# Designing a minibinder for PTS sugar transporter subunit IIA

Our target is PTS sugar transporter subunit IIA from Collinsella.

Target sequence: MRYLVLVSHGTLAQGVHSVLKMLMGENPLVLSTSLEDGMGADAFTERFRETVSVVGEGDEVVLLGDIVGGSPLTLSMNVLQERGLLSSAIVFGGMSLPMAIAALMKLDAEDPADIRAEIANEGRAGVRELEVSDTDEDEDEDL

Starting binder: QSREEEHRIFREFQRLFVKFRIAQRAARSPDGNERDRRRYRRARAELLRLVERYPDYIERDMPKFLAFLEAQ

Folding the sequences together gives this model.
């Protein structure tokens, strides 16, 4: 089994998770937790252990966090290392909704490199400054 | 085979699937109106055209998401 695990400062991870549910339905392989305001490292570490308790020894993890080098990612990686799950894990910071969607859409991929590539591609492609122009109008129907 | 082409197909599928799911849920809401139903029909048609254009890629990589196209 391969799990998608979302971590963040505050409820960002749960917000992303809620959109994944809206778009792709409930999926027991998608887990989320967060470092809440005032929560210390030990409390988050225990919460993360509980969150990933369903992940078995032969399973794999795709871990997305909000900030590279932030405590949610760092503490989560420490727990995965204790469980022997980190060496096979795919880990990204800078999580965006397109990254999470790509991760879930590709979660079953035979080659983990395909998951890694699509997450990175969608993360980069999703950061675009949109052109604004007074002469452009939405050409779709009256949306 | 082209990795860049596969990324383009995936990106378009992701965009159209999101658009379709949002429109589907709005059209199925108790508060849904005729504009919502029109958006749903258009979004569904657009996604189906992509699926028909790249059947091998979509069937290989995205089969579990095609079931949403059969939902009302």
């Amino acid at each position: 089994m391969r799990y998608l695990v979302l971590v963040s400062h505050g409820t960002l991870a749960q917000g992303v998770h809620s959109v994944l549910k809206m778009l792709m339905g409930e999926n027991p392989l998608v887990l989320s937790t967060s470092l809440e305001d005032g929560m210390g490292a030990d409390a988050f570490t225990e919460r993360f252990r509980e969150t990933v308790s369903v992940v078995g020894e032969g399973d794999e993890v795709v871990l997305l966090g909000d900030i590279v080098g932030g405590s949610p990612l760092t503490l989560s990686m420490n727990v995965l290392q204790e469980r022997g799950l980190l060496s096979s894990a795919i880990v990204f910071g800078g999580m965006s909704l397109p990254m999470a969607i790509a991760a879930l859409m590709k979660l079953d991929a035979e080659d983990p490199a395909d998951i890694r590539a699509e997450i990175a591609n969608e993360g980069r492609a999703g950061v675009r400054e949109l052109e604004v122009s007074d002469t452009d109008e939405d050409e779709d129907e009256d949306l | 085979q082209s990795r860049e082409e596969e990324h383009r197909i995936f990106r378009e599928f992701q965009r159209l699937f999101v658009k379709f799911r949002i429109a589907q849920r709005a059209a199925r809401s108790p508060d849904g109106n005729e504009r919502d139903r029109r958006r749903y029909r258009r979004a569904r048609a657009e996604l189906l055209r992509l699926v028909e254009r790249y059947p091998d890629y979509i069937e290989r990589d995205m089969p579990k998401f095609l079931a949403f196209l059969e939902a009302q």

Every structure and binding effect we discuss is a computational prediction, and none comes from a laboratory measurement.

## Along the binder's first helix

We begin with F10→R. The binder's F10, on helix 1, nestles among the target's A102, M105, K106, E118 and E122. The predicted effect on binding is strongly unfavorable, and we keep the starting design as the running best. The variant has no reliable bound arrangement. Two target glutamates might seem to invite an arginine, but the ring probably lies against the hydrocarbon parts of these side chains, where a charge is a poor substitute.

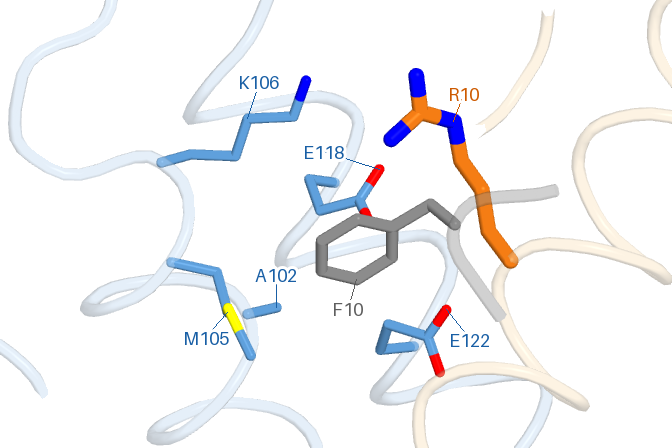
F10→R beside the target's A102, M105, K106, E118 and E122, with the old side chain in gray, the new one in orange and target residues in blue. These views use one predicted model apiece and draw its polar contacts as dashes; the text counts only contacts that most of the models share.

Near the start of that helix, the binder's R3 forms a salt bridge with the target's D114. Looking at R3→W, the predicted binding verdict is unfavorable, so we set it aside. Again the binder's placement is uncertain. Tryptophan cannot pair charges with aspartate, and it may be too bulky here.

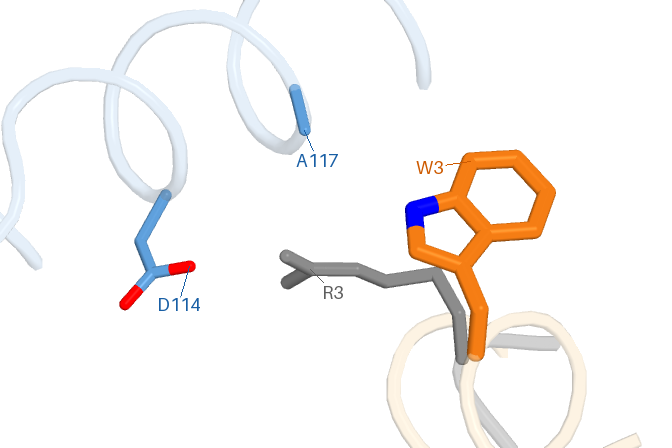
R3→W near the target's D114 and A117.

Our next design is F17→D + I22→E, both on helix 1. The binder's F17 rests against the target's M105, and its I22 against the target's M22 and L23. The pair is predicted to be very unfavorable for binding and is dropped. No convincing complex emerges. Both mutations put a carboxylate against a greasy surface, which probably costs hydration with nothing in return, though we cannot divide the blame.

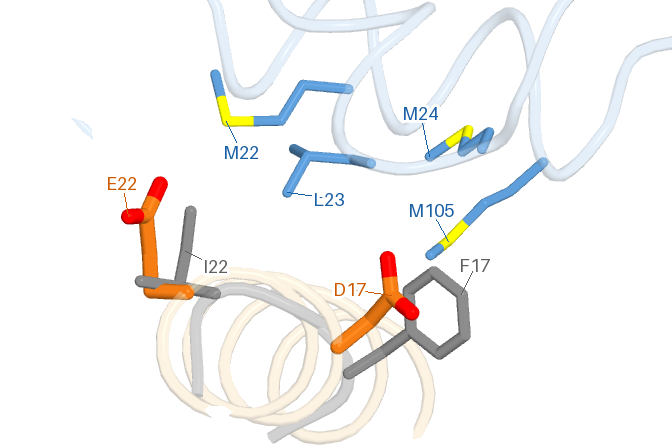
F17→D + I22→E, overlaid on the earlier pose, with the target's M22, L23, M24 and M105.

## Where helices 1 and 4 meet the target

Now consider R11→W + F65→I. The binder's R11 hydrogen-bonds to the target's N121, forms a salt bridge with E122 and lies against A125. From helix 4, the binder's F65 contacts the target's M24 and M105. Following these mutations, the modelled complex shows severely impaired binding, and the running best stands. We have no trustworthy structure to inspect. A large ring may fit badly at the polar site, isoleucine may fall short of the methionines, or both.

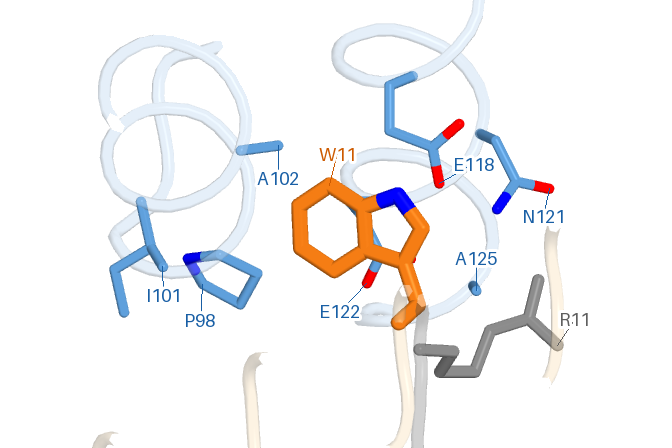
R11→W, overlaid on the earlier pose, near the target's N121, E122 and A125.

Then comes Q14→S + F65→W. On helix 1, the binder's Q14 hydrogen-bonds to the backbone of the target's P98 and leans on I101 and M105, while the binder's F65 still meets the two methionines. After this pair, the binder is predicted to bind tighter, and this becomes the running best.

The binder's W65 keeps the target's M24 and M105, reaches L104 and hydrogen-bonds to the M105 backbone. The binder's S14 only grazes the target's I101 and M105, and its R11 loses the hydrogen bond to the target's N121. Tryptophan's broader ring and NH donor offer a plausible explanation, but neither mutation is tested alone.

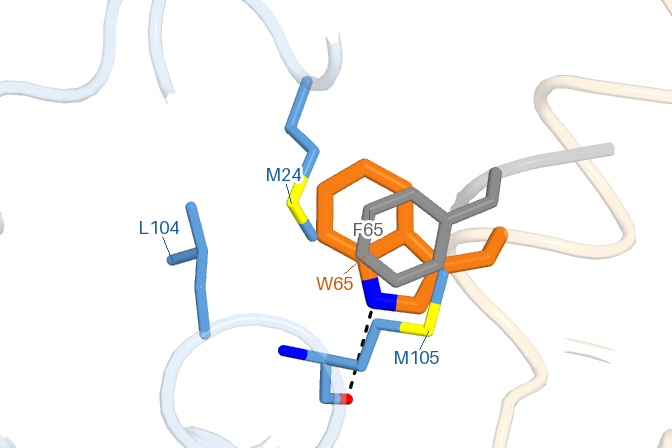
F65→W with the target's M24, L104 and M105.

## The middle of helix 1 and the interface rim

We turn to F10→I + R21→M. The binder's F10 sits in its pocket beside the target's M105, and its R21 hydrogen-bonds to the backbone of the target's M22 and L23 while lying along L23. This variant is predicted to bind the target far worse, so we discard it. Its docking is unresolved. Isoleucine lacks the flat face of a ring, and methionine cannot donate arginine's hydrogen bonds; either loss could matter.

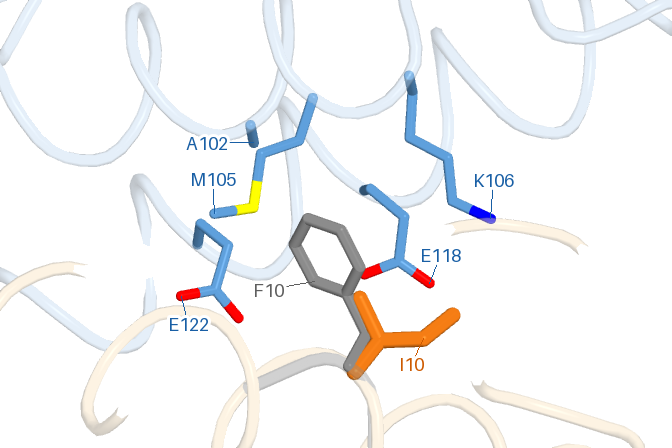
F10→I, overlaid on the earlier pose, among the target's A102, M105, K106, E118 and E122.

What about R11→K? The binder's R11 now contacts the target's E122 and A125, with a salt bridge to E122. The predicted effect on binding is essentially none, and we stay with arginine. Lysine only brushes those two residues, and the binder's H7 loses its close fit against the target's E118. This salt bridge apparently contributes little, as is common for charge pairs exposed to water.

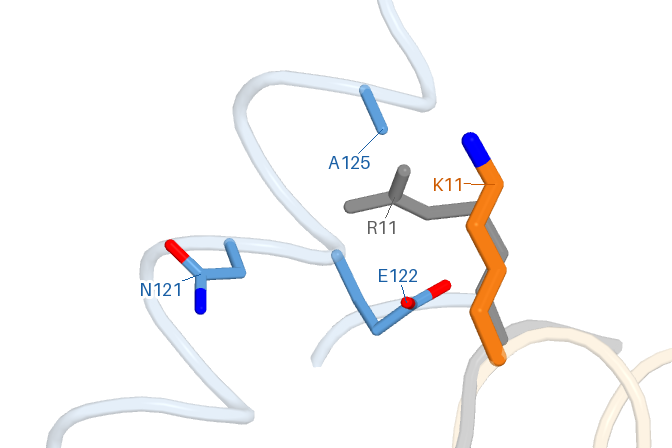
R11→K near the target's N121, E122 and A125.

Next is E6→K + F10→L. The binder's E6, on helix 1, has no lasting target contact, while its F10 occupies the same pocket as before. Looking at this pair, the computed binding verdict is strongly unfavorable, and we keep neither. No dependable pose is found. Leucine is hydrophobic, so the pocket may need the ring's shape as well, although the charge reversal at binder position 6 could also contribute.

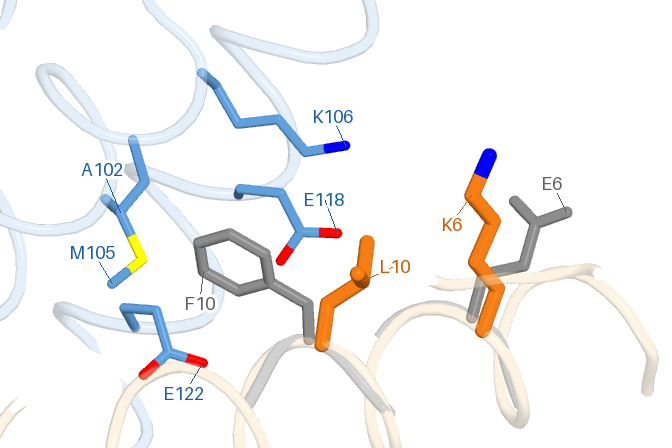
E6→K + F10→L, overlaid on the earlier pose, with the target's A102, M105, K106, E118 and E122.

At the rim, we try K19→E + K64→L. The binder's K19, on helix 1, grazes the target's D142, and its K64, on helix 4, grazes the target's N27 and D108. This combination is predicted to be highly unfavorable for binding and goes no further.

The binder's E19 makes no persistent contact, and its L64 rests on the target's D108. Elsewhere, the binder's F17 and F68 gain contact with the target's M24, while its H7 and R11 lose packing against the target's E118 and A125, respectively. Removing positive charge near acidic target residues may be the cost, but these contacts hardly explain so large a drop.

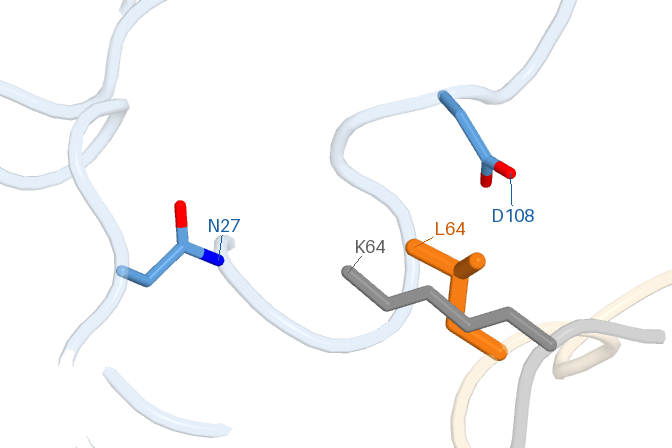
K64→L beside the target's N27 and D108.

## Helix 1 across the methionine surface

Take F10→Q + R25→L. The binder's F10 fills its pocket, and its R25, farther along helix 1, lies against the target's M22. Following these mutations, the complex is predicted to show impaired binding, so the running best holds.

The binder's Q10 trades the ring's packing for a hydrogen bond to the target's K106, and its L25 stays on the target's M22. The whole pose shifts. The binder's H7 switches its hydrogen bond from the target's E118 to D114, and its R11 loses the salt bridge. The binder's V18 and R60 pick up the target's I101 and E110, respectively. These new contacts probably cannot make up for the missing ring.

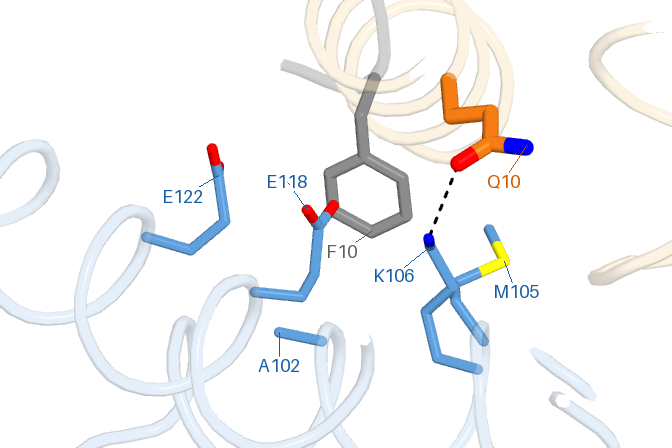
F10→Q among the target's A102, M105, K106, E118 and E122.

With F17→M + R21→E, we alter the binder's ring against the target's M105 and its hydrogen bonds to the backbone of the target's M22 and L23. After both mutations, the binder is expected to bind much more loosely, and we leave them behind. The model cannot place it with confidence. Glutamate has no side-chain donor for backbone carbonyls, and flexible methionine may cover the surface less well than phenylalanine.

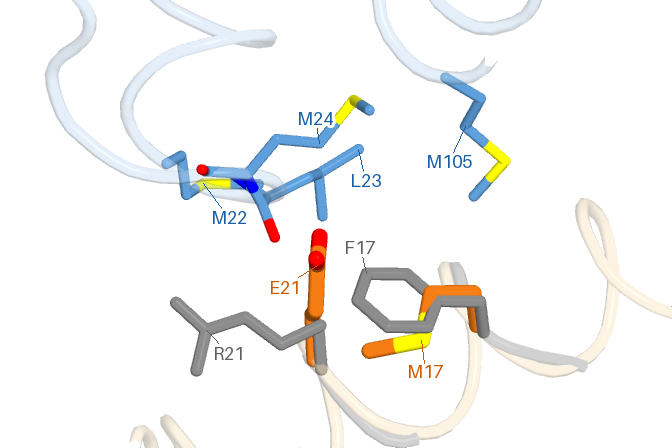
F17→M + R21→E, overlaid on the earlier pose, with the target's M22, L23, M24 and M105.

Now we have R11→H + R25→I. The binder's R11 touches the target's A125 and pairs with E122, and its R25 leans on the target's M22. This variant is predicted to bind the target better, and we carry both mutations into a new running best. The binder's H11 sits against the target's E122 and hydrogen-bonds to it, while its I25 keeps contact with the target's M22. A compact polar ring may suit the glutamate, and a hydrocarbon side chain the methionine. Their separate contributions remain unknown.

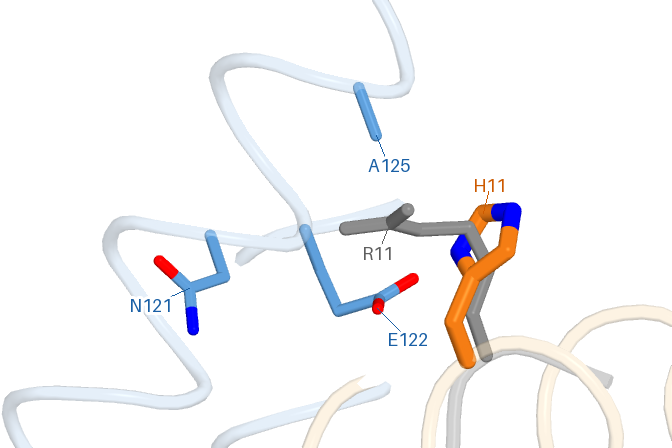
R11→H near the target's N121, E122 and A125.

One turn back from position 11, we make H7→N. The binder's H7 hydrogen-bonds to the target's E118 and N121 and rests against E118. The computed effect on binding is sharply unfavorable, so histidine stays. Asparagine makes only glancing contact with either residue, although the binder's F68 gains the target's M24. Polarity alone seems insufficient: histidine probably supplies the reach and geometry these hydrogen bonds need.

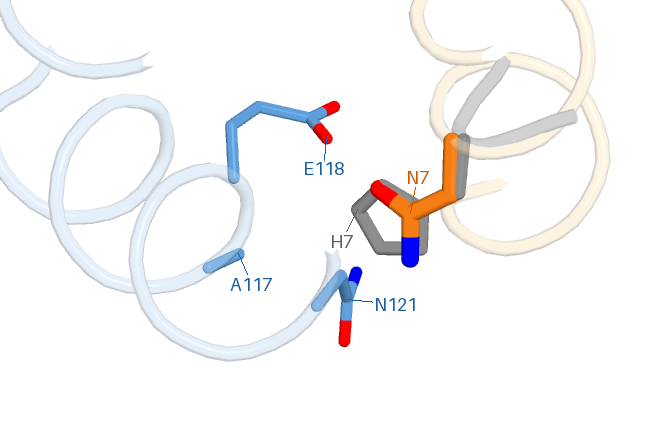
H7→N with the target's A117, E118 and N121.

## Around helix 3 and the target's acidic tail

In the loop after helix 3, the binder's M62 just skims the target's M105. Looking at M62→L, the predicted binding verdict is favorable, and it joins the running best. Leucine touches the target's M105 just as lightly, so the contacts do not explain the gain. A less flexible side chain might steady the binder's loop, but that is conjecture.

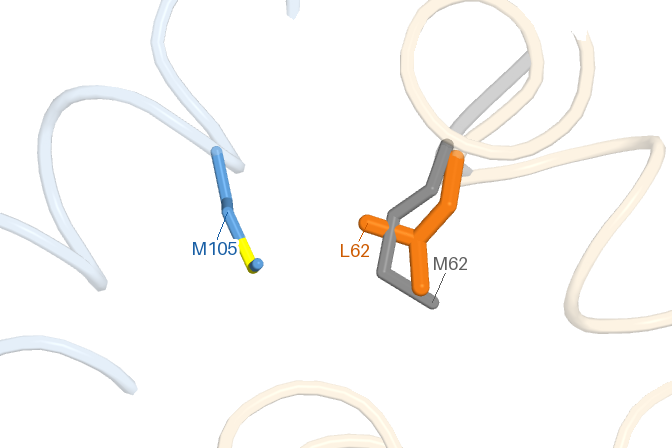
M62→L near the target's M105.

We move to K19→R + Y57→E. The binder's K19 now has no stable target contact, while its Y57, on helix 3, hydrogen-bonds to the target's K106. The pair is predicted to be neutral for binding and is not adopted. The binder's R19 gains a salt bridge to the target's D140, but its E57 finds no partner. Its D61 loses both a salt bridge to the target's K106 and a close like-charge approach to D114. The gains and losses may simply cancel.

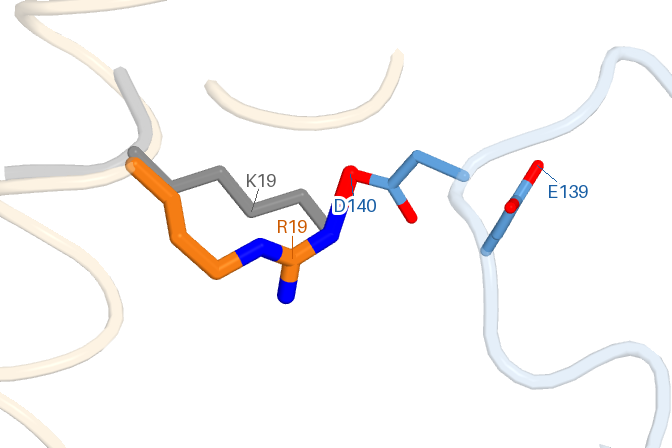
K19→R near the target's E139 and D140.

## Helix 1 side chains and helix 2

Consider F10→Y + R21→E. The binder's F10 lies in its pocket, and its R21 holds the backbone of the target's M22 and L23. Following this pair, the modelled complex shows greatly impaired binding, and we keep the running best. There is no credible pose to examine. Tyrosine's hydroxyl may crowd the pocket, but glutamate also removes the donors at binder position 21, so we cannot judge tyrosine by itself.

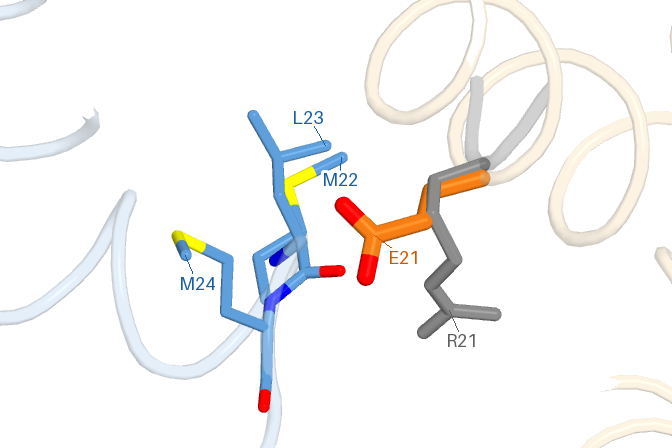
R21→E, overlaid on the earlier pose, beside the target's M22, L23 and M24.

In V18→G + K19→Q, the binder's V18 starts out against the target's I101, and its K19 has no regular partner. After these mutations, the binder is predicted to bind more loosely, so neither is retained. Neither new residue keeps contact with the target. Glycine removes a hydrophobic contact and tends to destabilize helices, which makes it the likelier cause, though the lost positive charge may count too.

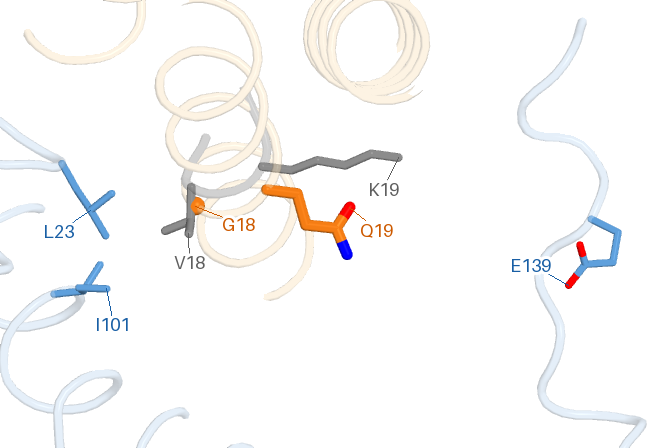
V18→G + K19→Q near the target's L23, I101 and E139.

On helix 2 we try E34→P, where the binder's E34 makes no sustained target contact. This variant is predicted to bind the target about equally well, and the running best is unchanged. Proline also stays clear of the target. It is probably tolerated because it falls at the start of the helix, where its missing backbone NH matters little.

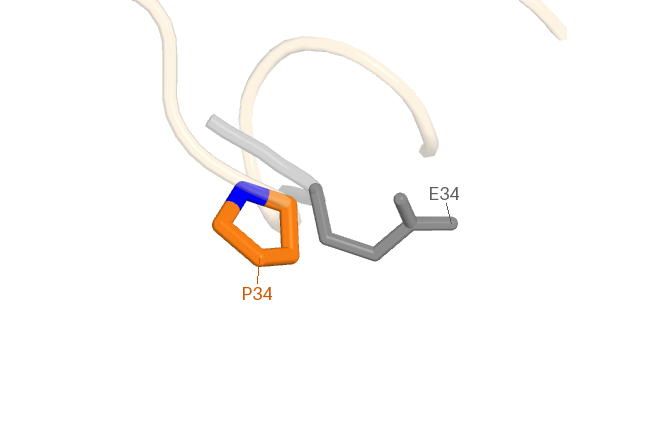
E34→P, with no target residue close enough to be drawn.

## What this target wants from a binder

The best design overall carries R11→H + Q14→S + R25→I + M62→L + F65→W. It is predicted to bind far better than the starting design, with a confidently modelled interface.

Final binder: QSREEEHRIFHEFSRLFVKFRIAQIAARSPDGNERDRRRYRRARAELLRLVERYPDYIERDLPKWLAFLEAQ

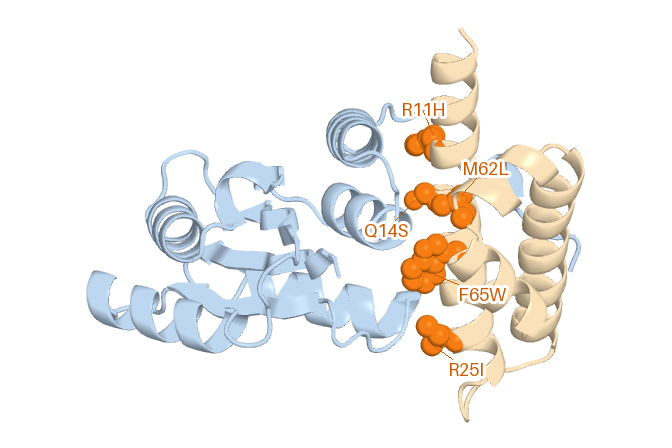
The final complex, with the target in pale blue, the binder in pale orange and the side chains that differ from the start as orange spheres.

The predictions favor aromatic cover around the target's M105, supplied by the binder's F10, F13, F17 and W65. Every design that replaces F10 fares worse, though only arginine is tried alone. The binder's V18 and I25 extend the hydrophobic contact to the target's I101 and M22.

Around that surface, the predictions favor well-placed hydrogen bonds: from the binder's H7 and H11 to the target's E118 and E122, from its R21 to the backbone of the target's M22 and L23, and from its W65 to the backbone of the target's M105. Histidine at position 7 has direct support, while the evidence for the others comes from paired mutations. Leucine is favored at binder position 62, for reasons the contacts leave open. At the rim, the binder's Y57 and D61 engage the target's K106, and its R39 and R42 meet the target's E141, though some rim contacts appear exchangeable.

The predictions argue against charges on the hydrophobic surface, against stripping the donors from binder positions 7 and 21, and against tryptophan at position 3. They also caution against glycine in the middle of helix 1 and against removing both rim lysines, at binder positions 19 and 64, together.